Client: The target is a DUF2591 domain-containing protein, or possibly one domain of it. Where does my nanobody sit on it?

Target: MEDRELLELAAKASRQERSPAGDLWSNERGMLWNPLDDDGDALRLAIRLRLWLHVEEYSASARRAGGAWIGCEARLHGGIKAATRRAIVRAAAAIGKEM

Starting nanobody: QVQLVQSGGGLVQAGGSLRLSCAASVRISSISILGWYRQAPGKQRELVADIFRDGITDYADSGKGRFTISRDNAKNTVYLQMNRLKPEDTAVYYCHAVVLGPRFIQAWGQGTQVTVSS

Folding the sequences together gives this model.
Amino acid sequence: MEDRELLELAAKASRQERSPAGDLWSNERGMLWNPLDDDGDALRLAIRLRLWLHVEEYSASARRAGGAWIGCEARLHGGIKAATRRAIVRAAAAIGKEM
Amino acid sequence: QVQLVQSGGGLVQAGGSLRLSCAASVRISSISILGWYRQAPGKQRELVADIFRDGITDYADSGKGRFTISRDNAKNTVYLQMNRLKPEDTAVYYCHAVVLGPRFIQAWGQGTQVTVSS
């Protein structure tokens, strides 16, 4: 799944705001919303959706309440911080896909 | 690869007890998250309980206070003790394992039917 599609589905799940031009927007940062790149956007996404998160040295996993764990490997995504953000976004996107 | 083989289950009257077992093909001390899920007909699979490597447990509200997840490292087995069973607990129960190593690995057991009659 392409990153743009992941972000759109995650935004759907969290009812993320848009700029007048239609871009996904972070009111908190006053700039484009991107939880794949920004720790704050990712944490706020996880909080809004009440995601569970489990992080170890080499991979991270996230899920909705009652859902299966969705994992992400640090080696494939530039380290454990980026893998954690991606696990959060993937779990959020799974919610959005069901909507 | 992790393989999970379940045993236990069956038919029980309301108020009764069952213990489900799930044996792993790898040392369970190497598994990051062990859990039990269930799926009733026409419903989505839902979490029942997780146990993490450090021994922390989490329980879904539906079984809280009645169900206990535990493990025996020597037997490479995780258990779900289900007490005071209700007809609403009728479902196929699945054990689940997640390994958070350099590779992300997960596996599901084959499922076991639990039927609680009134």
């Amino acid at each position: 799944m392409e990153d743009r599609e992941l972000l759109e589905l995650a935004a759907k799940a969290s009812r993320q705001e848009r700029s007048p031009a239609g871009d996904l927007w972070s009111n908190e940062r006053g700039m484009l919303w991107n939880p794949l790149d920004d720790d704050g956007d990712a944490l706020r996404l996880a909080i809004r959706l009440r995601l569970w998160l489990h992080v170890e040295e080499y991979s991270a996993s996230a899920r909705r309440a009652g859902g299966a764990w969705i994992g992400c490997e640090a080696r494939l995504h530039g380290g454990i911080k980026a893998a954690t953000r991606r696990a959060i976004v993937r779990a959020a996107a799974a919610i959005g896909k069901e909507m | 690869q992790v393989q999970l083989v379940q045993s236990g289950g069956g038919l029980v009257q309301a108020g009764g007890s069952l213990r489900l077992s799930c044996a792993a093909s790898v040392r369970i001390s190497s598994i990051s998250i062990l859990g039990w899920y269930r799926q009733a007909p026409g419903k989505q699979r839902e979490l029942v309980a997780d146990i993490f490597r450090d021994g922390i447990t989490d329980y879904a509200d539906s079984g809280k206070g009645r169900f206990t997840i535990s493990r025996d490292n020597a037997k490479n087995t995780v258990y779900l003790q289900m007490n005071r069973l209700k007809p609403e607990d009728t479902a196929v129960y699945y054990c689940h394992a997640v390994v958070l190593g350099p590779r992300f690995i997960q596996a599901w057991g084959q499922g076991t039917q639990v039927t609680v009659s009134s």

Consultant: Mainly on the strands and loops between target W52 and E73, and the helical R75 just beyond. All structures and outcomes here are computed predictions, with nothing measured in an assay. Numbering runs sequentially along each chain, without an antibody scheme.

Client: Each candidate builds on the incumbent, the best design so far. Would you keep or drop D58N, in the binder's CDR2?

Consultant: Keep it; predicted binding improves, making this the incumbent. Binder D58 lies against target W52 and forms a salt bridge with R63. N58 keeps only the W52 contact, while binder Y37 settles against target G67 and binder L100 leaves target S61. Binder D50 already pairs with R63, so a neutral amide may suit this spot better than another acid.

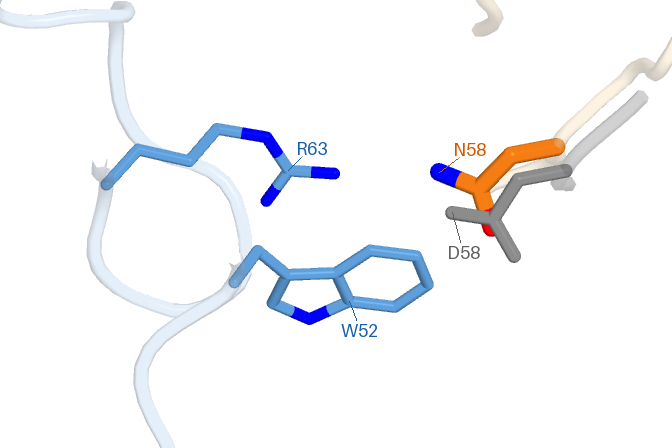
D58N beside target W52 and R63, with the old side chain gray, the new one orange and target residues blue. In every panel, a dashed line is a polar contact in that particular model; the text goes by what most predictions agree on, which may be fewer bonds.

Client: Do I33V, F52R and G101P together bind more tightly or more loosely?

Consultant: Far more loosely in the prediction, with no reliable placement on the target. In the incumbent, binder I33 in CDR1 and F52 in CDR2 rest on target H54 and W69, and the G101 backbone in CDR3 hydrogen-bonds to target S59. Valine is shorter, arginine replaces a ring with a charge, and proline has no backbone NH. Any of these could matter.

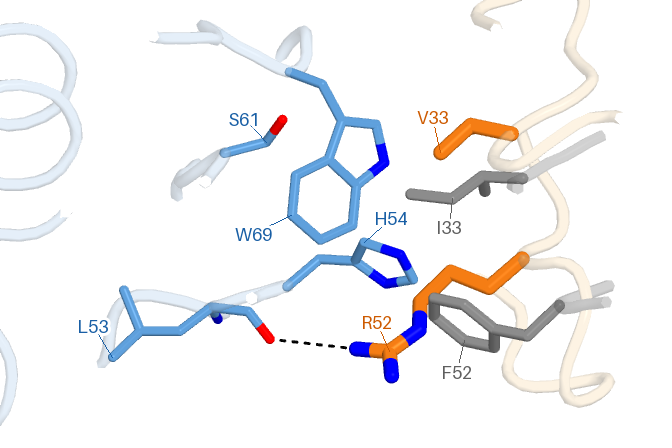
F52R and I33V near target H54 and W69.

Client: Is it true that L100Y with R103W, both in CDR3, leaves binding unaffected?

Consultant: No, predicted binding drops sharply, and the model finds no convincing arrangement. Binder L100 normally nestles against target H54, E56 and S59, while R103 sits near the similarly charged target R75. Large rings might crowd either spot.

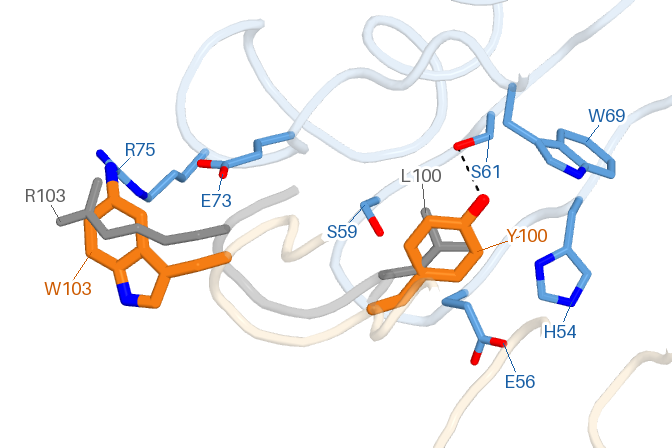
L100Y and R103W with target H54, E56, S59 and R75.

Client: Should I keep N58R with R103K?

Consultant: Drop it; predicted binding suffers badly. Binder R58 still touches target W52, and K103 stays near target R75, now lying against it. The contacts explain little, though a new positive charge near target R63 could be unwelcome.

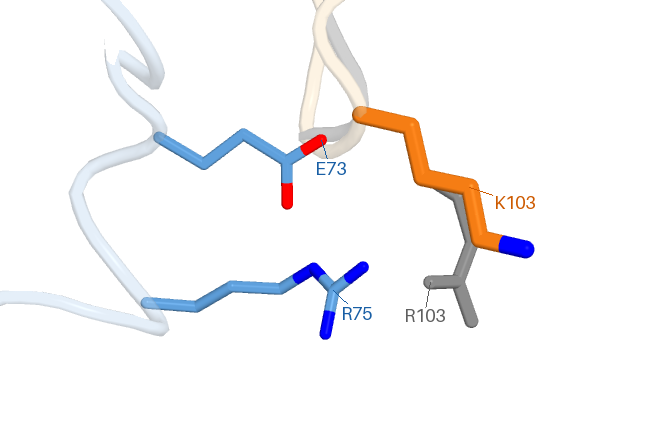
R103K beside target E73 and R75.

Client: Is binding tighter or looser with N58D and L100S?

Consultant: Much looser, by prediction. Binder D58 regains its salt bridge with target R63. S100 touches target E56 and bonds to S59 through its backbone, but lacks leucine's contact with H54. Binder D50 gains a hydrogen bond to target W69, and binder F52 reaches target W52, without rescuing the candidate. Undoing the earlier gain probably costs something, and so may losing leucine's bulk.

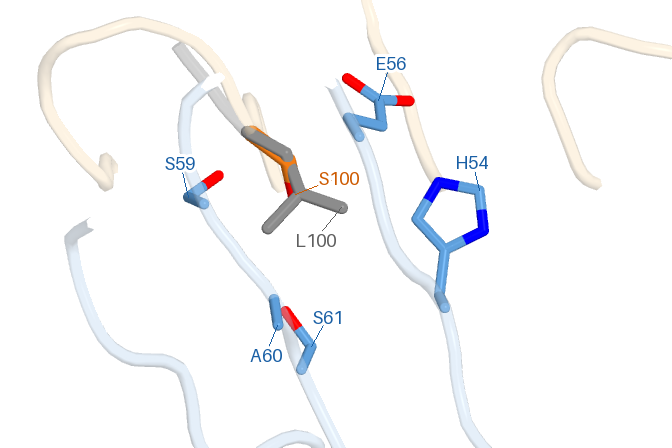
L100S among target H54, E56 and S59.

Client: Would I33F, F52Y and L100A leave binding unchanged?

Consultant: No, it is expected to fall steeply, and no dependable complex emerges. All the original binder side chains touch target H54, with I33 and F52 also meeting W69. Enlarging those two while trimming L100 may spoil a shared hydrophobic fit.

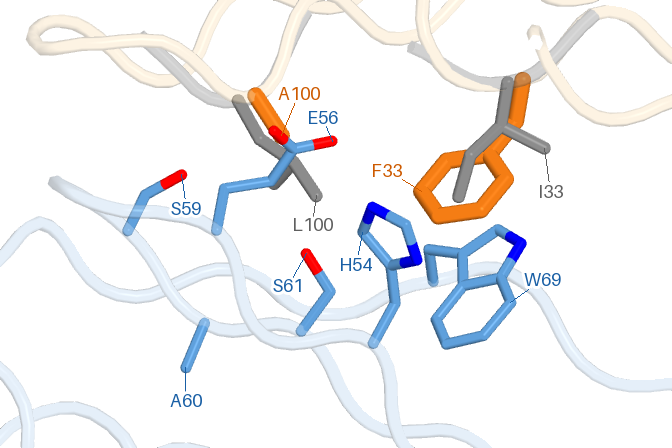
L100A and I33F around target H54, E56 and W69.

Client: Keep or drop I56R with N58D, both in CDR2?

Consultant: Drop it; modelled binding is weaker. Binder I56 has no lasting target contact, and R56 only grazes target H54. D58 again pairs with target R63, and binder Y37 no longer rests against target G67. Reversing D58N could account for the decline, so arginine's effect is unclear.

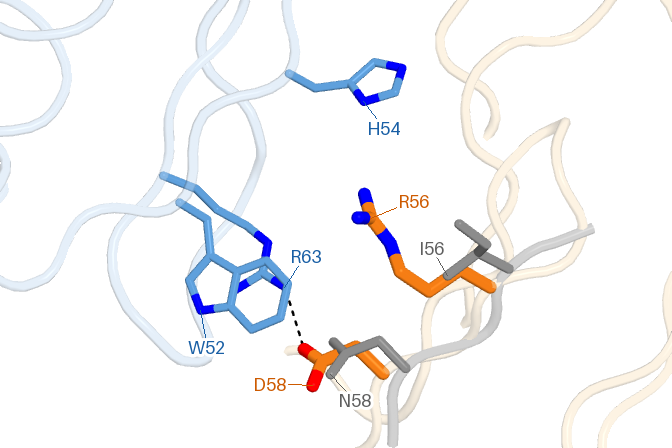
N58D and I56R near target W52, H54 and R63.

Client: Does G101L alone tighten or loosen binding?

Consultant: It loosens predicted binding greatly, leaving the nanobody without a credible position. Binder G101 bonds to target S59 through its backbone. The loop probably needs glycine's small size or flexibility to lie that close.

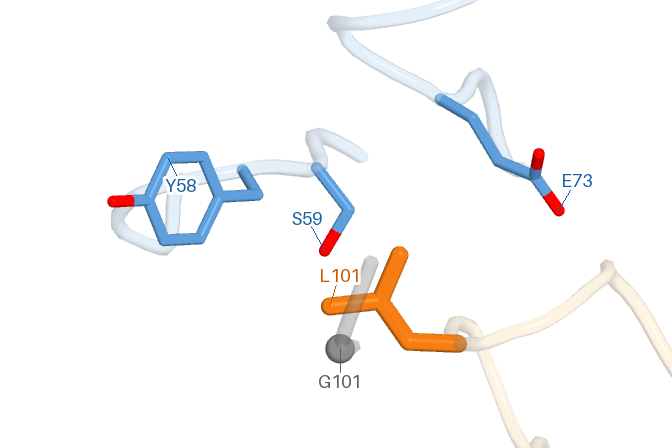
G101L near target Y58, S59 and E73.

Client: Is binding indifferent to S32D, D50H and V98I together?

Consultant: No, computed binding falls a long way, and the docking becomes uncertain. In the incumbent, binder S32 in CDR1 hydrogen-bonds to target E56, D50 in CDR2 pairs with R63, and V98 in CDR3 touches W69. The substitutions put an acid beside an acid, remove a salt-bridging charge and add bulk, so the cause cannot be singled out.

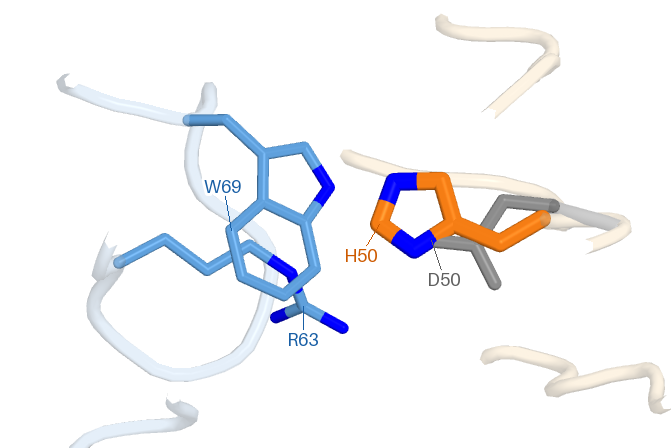
D50H with target R63 and W69, the variant overlaid on the earlier design's pose.

Client: Would you keep L100P with P102L?

Consultant: Drop it; predicted binding suffers heavily, with no trustworthy pose. Binder L100 ordinarily covers target H54, while P102 lies against target Y58 and bonds to R75 through its backbone. Moving the rigid proline may reshape this stretch of CDR3.

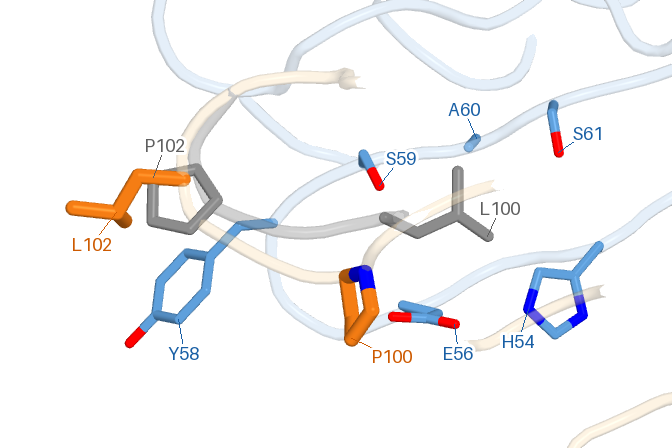
L100P and P102L near target H54, E56, Y58 and S59.

Client: And S32K: tighter or looser?

Consultant: Far looser in the model, which cannot place the binder with confidence. Binder S32 hydrogen-bonds to target E56, so lysine looks attractive on charge alone. The result suggests that a small side chain matters more here than charge.

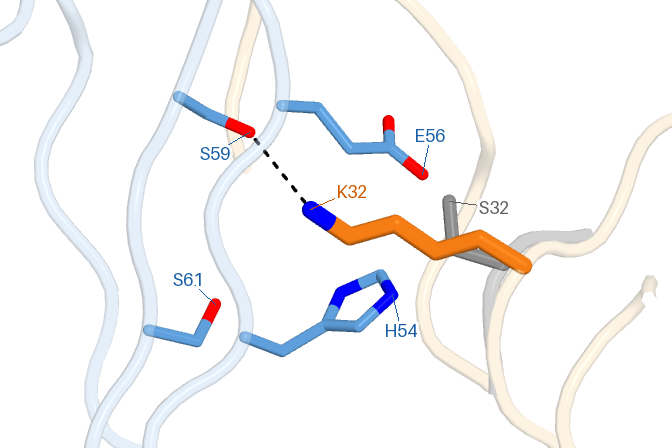
S32K near target H54 and E56.

Client: Is it true that D50E, P102R and Q106M make no difference?

Consultant: No, predicted binding rises, and this becomes the incumbent. Binder E50 keeps the salt bridge with target R63 and adds a hydrogen bond to W69, perhaps through its longer reach. R102 preserves proline's contact with target Y58 and the backbone bond to R75. In CDR3, Q106 only brushes target W69, and M106 has no consistent partner. E50 offers the clearest explanation, but its contribution is not isolated.

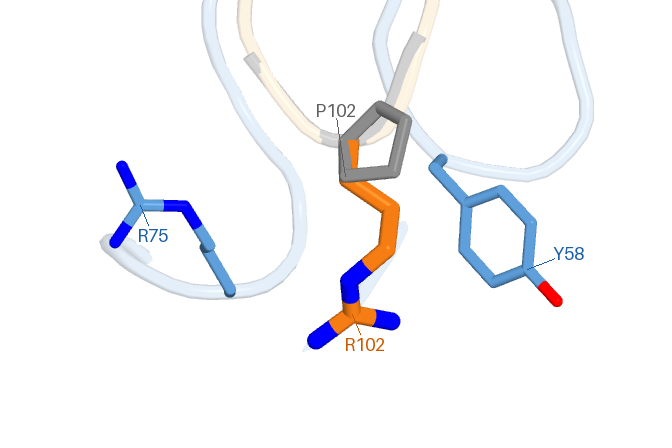
P102R beside target Y58 and R75.

Client: Is R102D with R103W one to keep?

Consultant: Drop it; predicted binding is much weaker. Binder D102 merely skims target Y58, E73 and R75, losing arginine's firm Y58 contact and the backbone bond. W103 leans on target E73 instead of putting a charge near R75, and binder W108 leaves target A68. Aspartate may be too short to cover Y58, though tryptophan could share the blame.

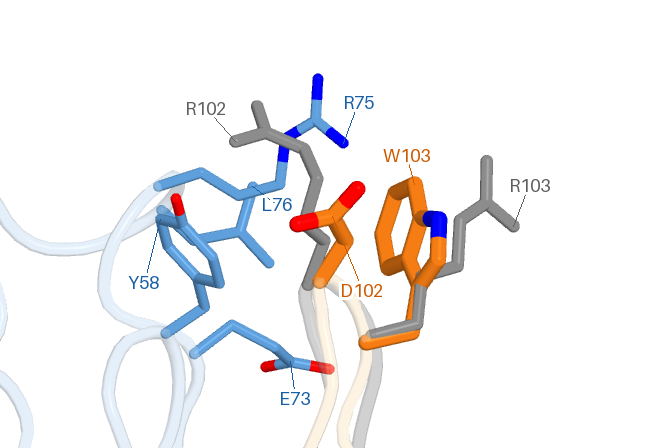
R103W and R102D with target Y58, E73 and R75.

Client: Does R103G on its own bind more tightly or more loosely?

Consultant: Much more loosely, according to the prediction. Binder G103 removes the positive charge near target R75 but hardly reaches S59 and E73. Binder F104 also loses its side-chain contact with target E73 and picks up I70. Arginine may therefore steady the loop, outweighing any repulsion.

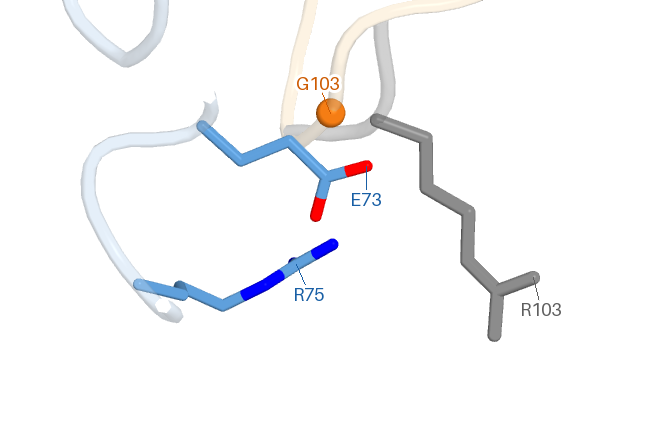
R103G near target E73 and R75.

Client: Would F52S with G101A leave binding as it is?

Consultant: No, a large drop is predicted. Binder S52 loses phenylalanine's contacts with target H54 and W69, and binder W108 comes off target A68. A101 retains the backbone bond to target S59. The missing ring is the likelier cause, although alanine is not cleared.

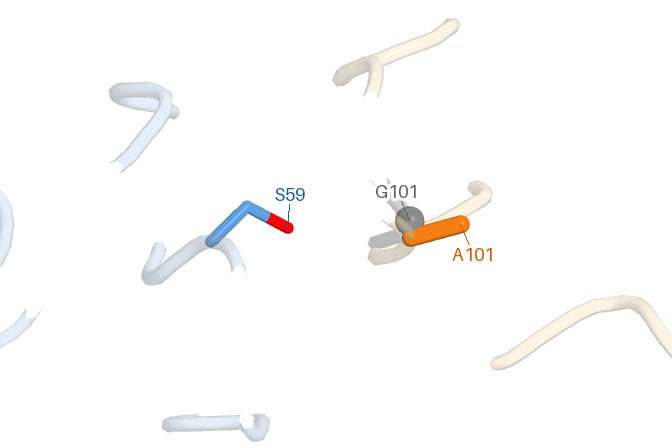
G101A beside target S59.

Client: Keep or drop E50R, V98F and R102E?

Consultant: Drop them; predicted binding suffers severely, and no well-defined complex forms. Binder E50 pairs with target R63, so arginine would turn attraction into repulsion. F98 may crowd target W69 where valine fits, and E102 reverses the charge resting against target Y58. Their effects cannot be separated.

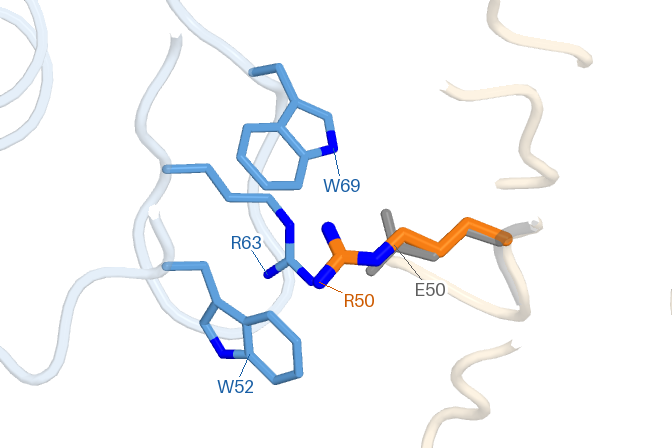
E50R with target W52, R63 and W69, the variant overlaid on the earlier design's pose.

Client: Do I33T and F104L give tighter or looser binding?

Consultant: Tighter, by prediction, so both carry forward. Binder T33 trades isoleucine's packing against target H54 and W69 for a hydrogen bond to H54. In CDR3, L104 keeps phenylalanine's contacts with target G71 and E73, including the backbone bond to E73. Binder M106 now reaches target W69 and I70, and binder L100 gains contact with target S59. Smaller side chains may let the loop settle closer, but neither substitution earns the credit alone.

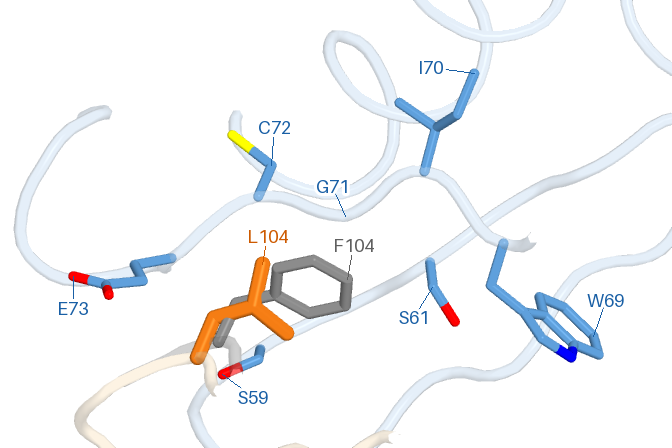
F104L near target W69, I70, G71 and E73.

Client: Which design comes out best overall?

Consultant: That last candidate, carrying I33T, D50E, D58N, P102R, F104L and Q106M. It is predicted to bind far better than the starting nanobody, with a confidently modelled interface.

Final nanobody: QVQLVQSGGGLVQAGGSLRLSCAASVRISSISTLGWYRQAPGKQRELVAEIFRDGITNYADSGKGRFTISRDNAKNTVYLQMNRLKPEDTAVYYCHAVVLGRRLIMAWGQGTQVTVSS

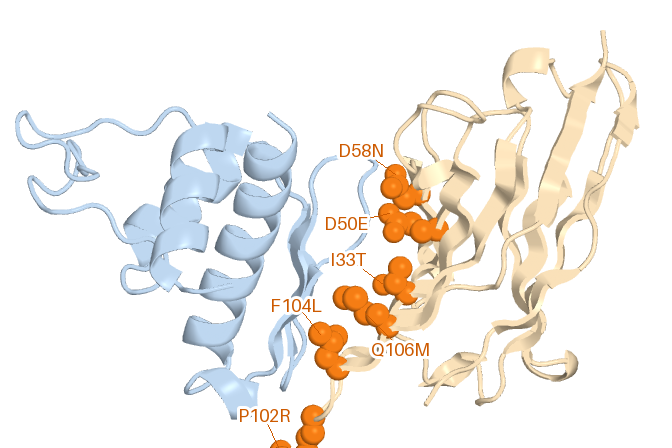
The final complex, with the target pale blue, the binder pale orange and side chains that differ from the start as orange spheres.

Client: What does this target want from a binder?

Consultant: The predictions favor hydrophobic cover for target H54 and W69: binder F52 meets both, L100 meets H54, and V98 and M106 meet W69. Small, polar T33 adds a hydrogen bond to H54. They favor an acid at binder position 50 facing target R63, and neutral N58 against target W52.

In CDR3, they favor backbone bonds from binder G101, R102 and L104 to target S59, R75 and E73 respectively, with proline or arginine at 102 covering target Y58, and R103 retained. The framework contributes too, with binder Y37, L47 and W108 along target G66 to A68, and Q44 bonding to target R64 and E98.

The clearest things to avoid, each predicted to be costly alone, are lysine at binder position 32, leucine at 101 and glycine at 103. Replacing F52 or L100, or putting a positive residue at 50, also looks unfavorable, though that evidence comes only from combined substitutions.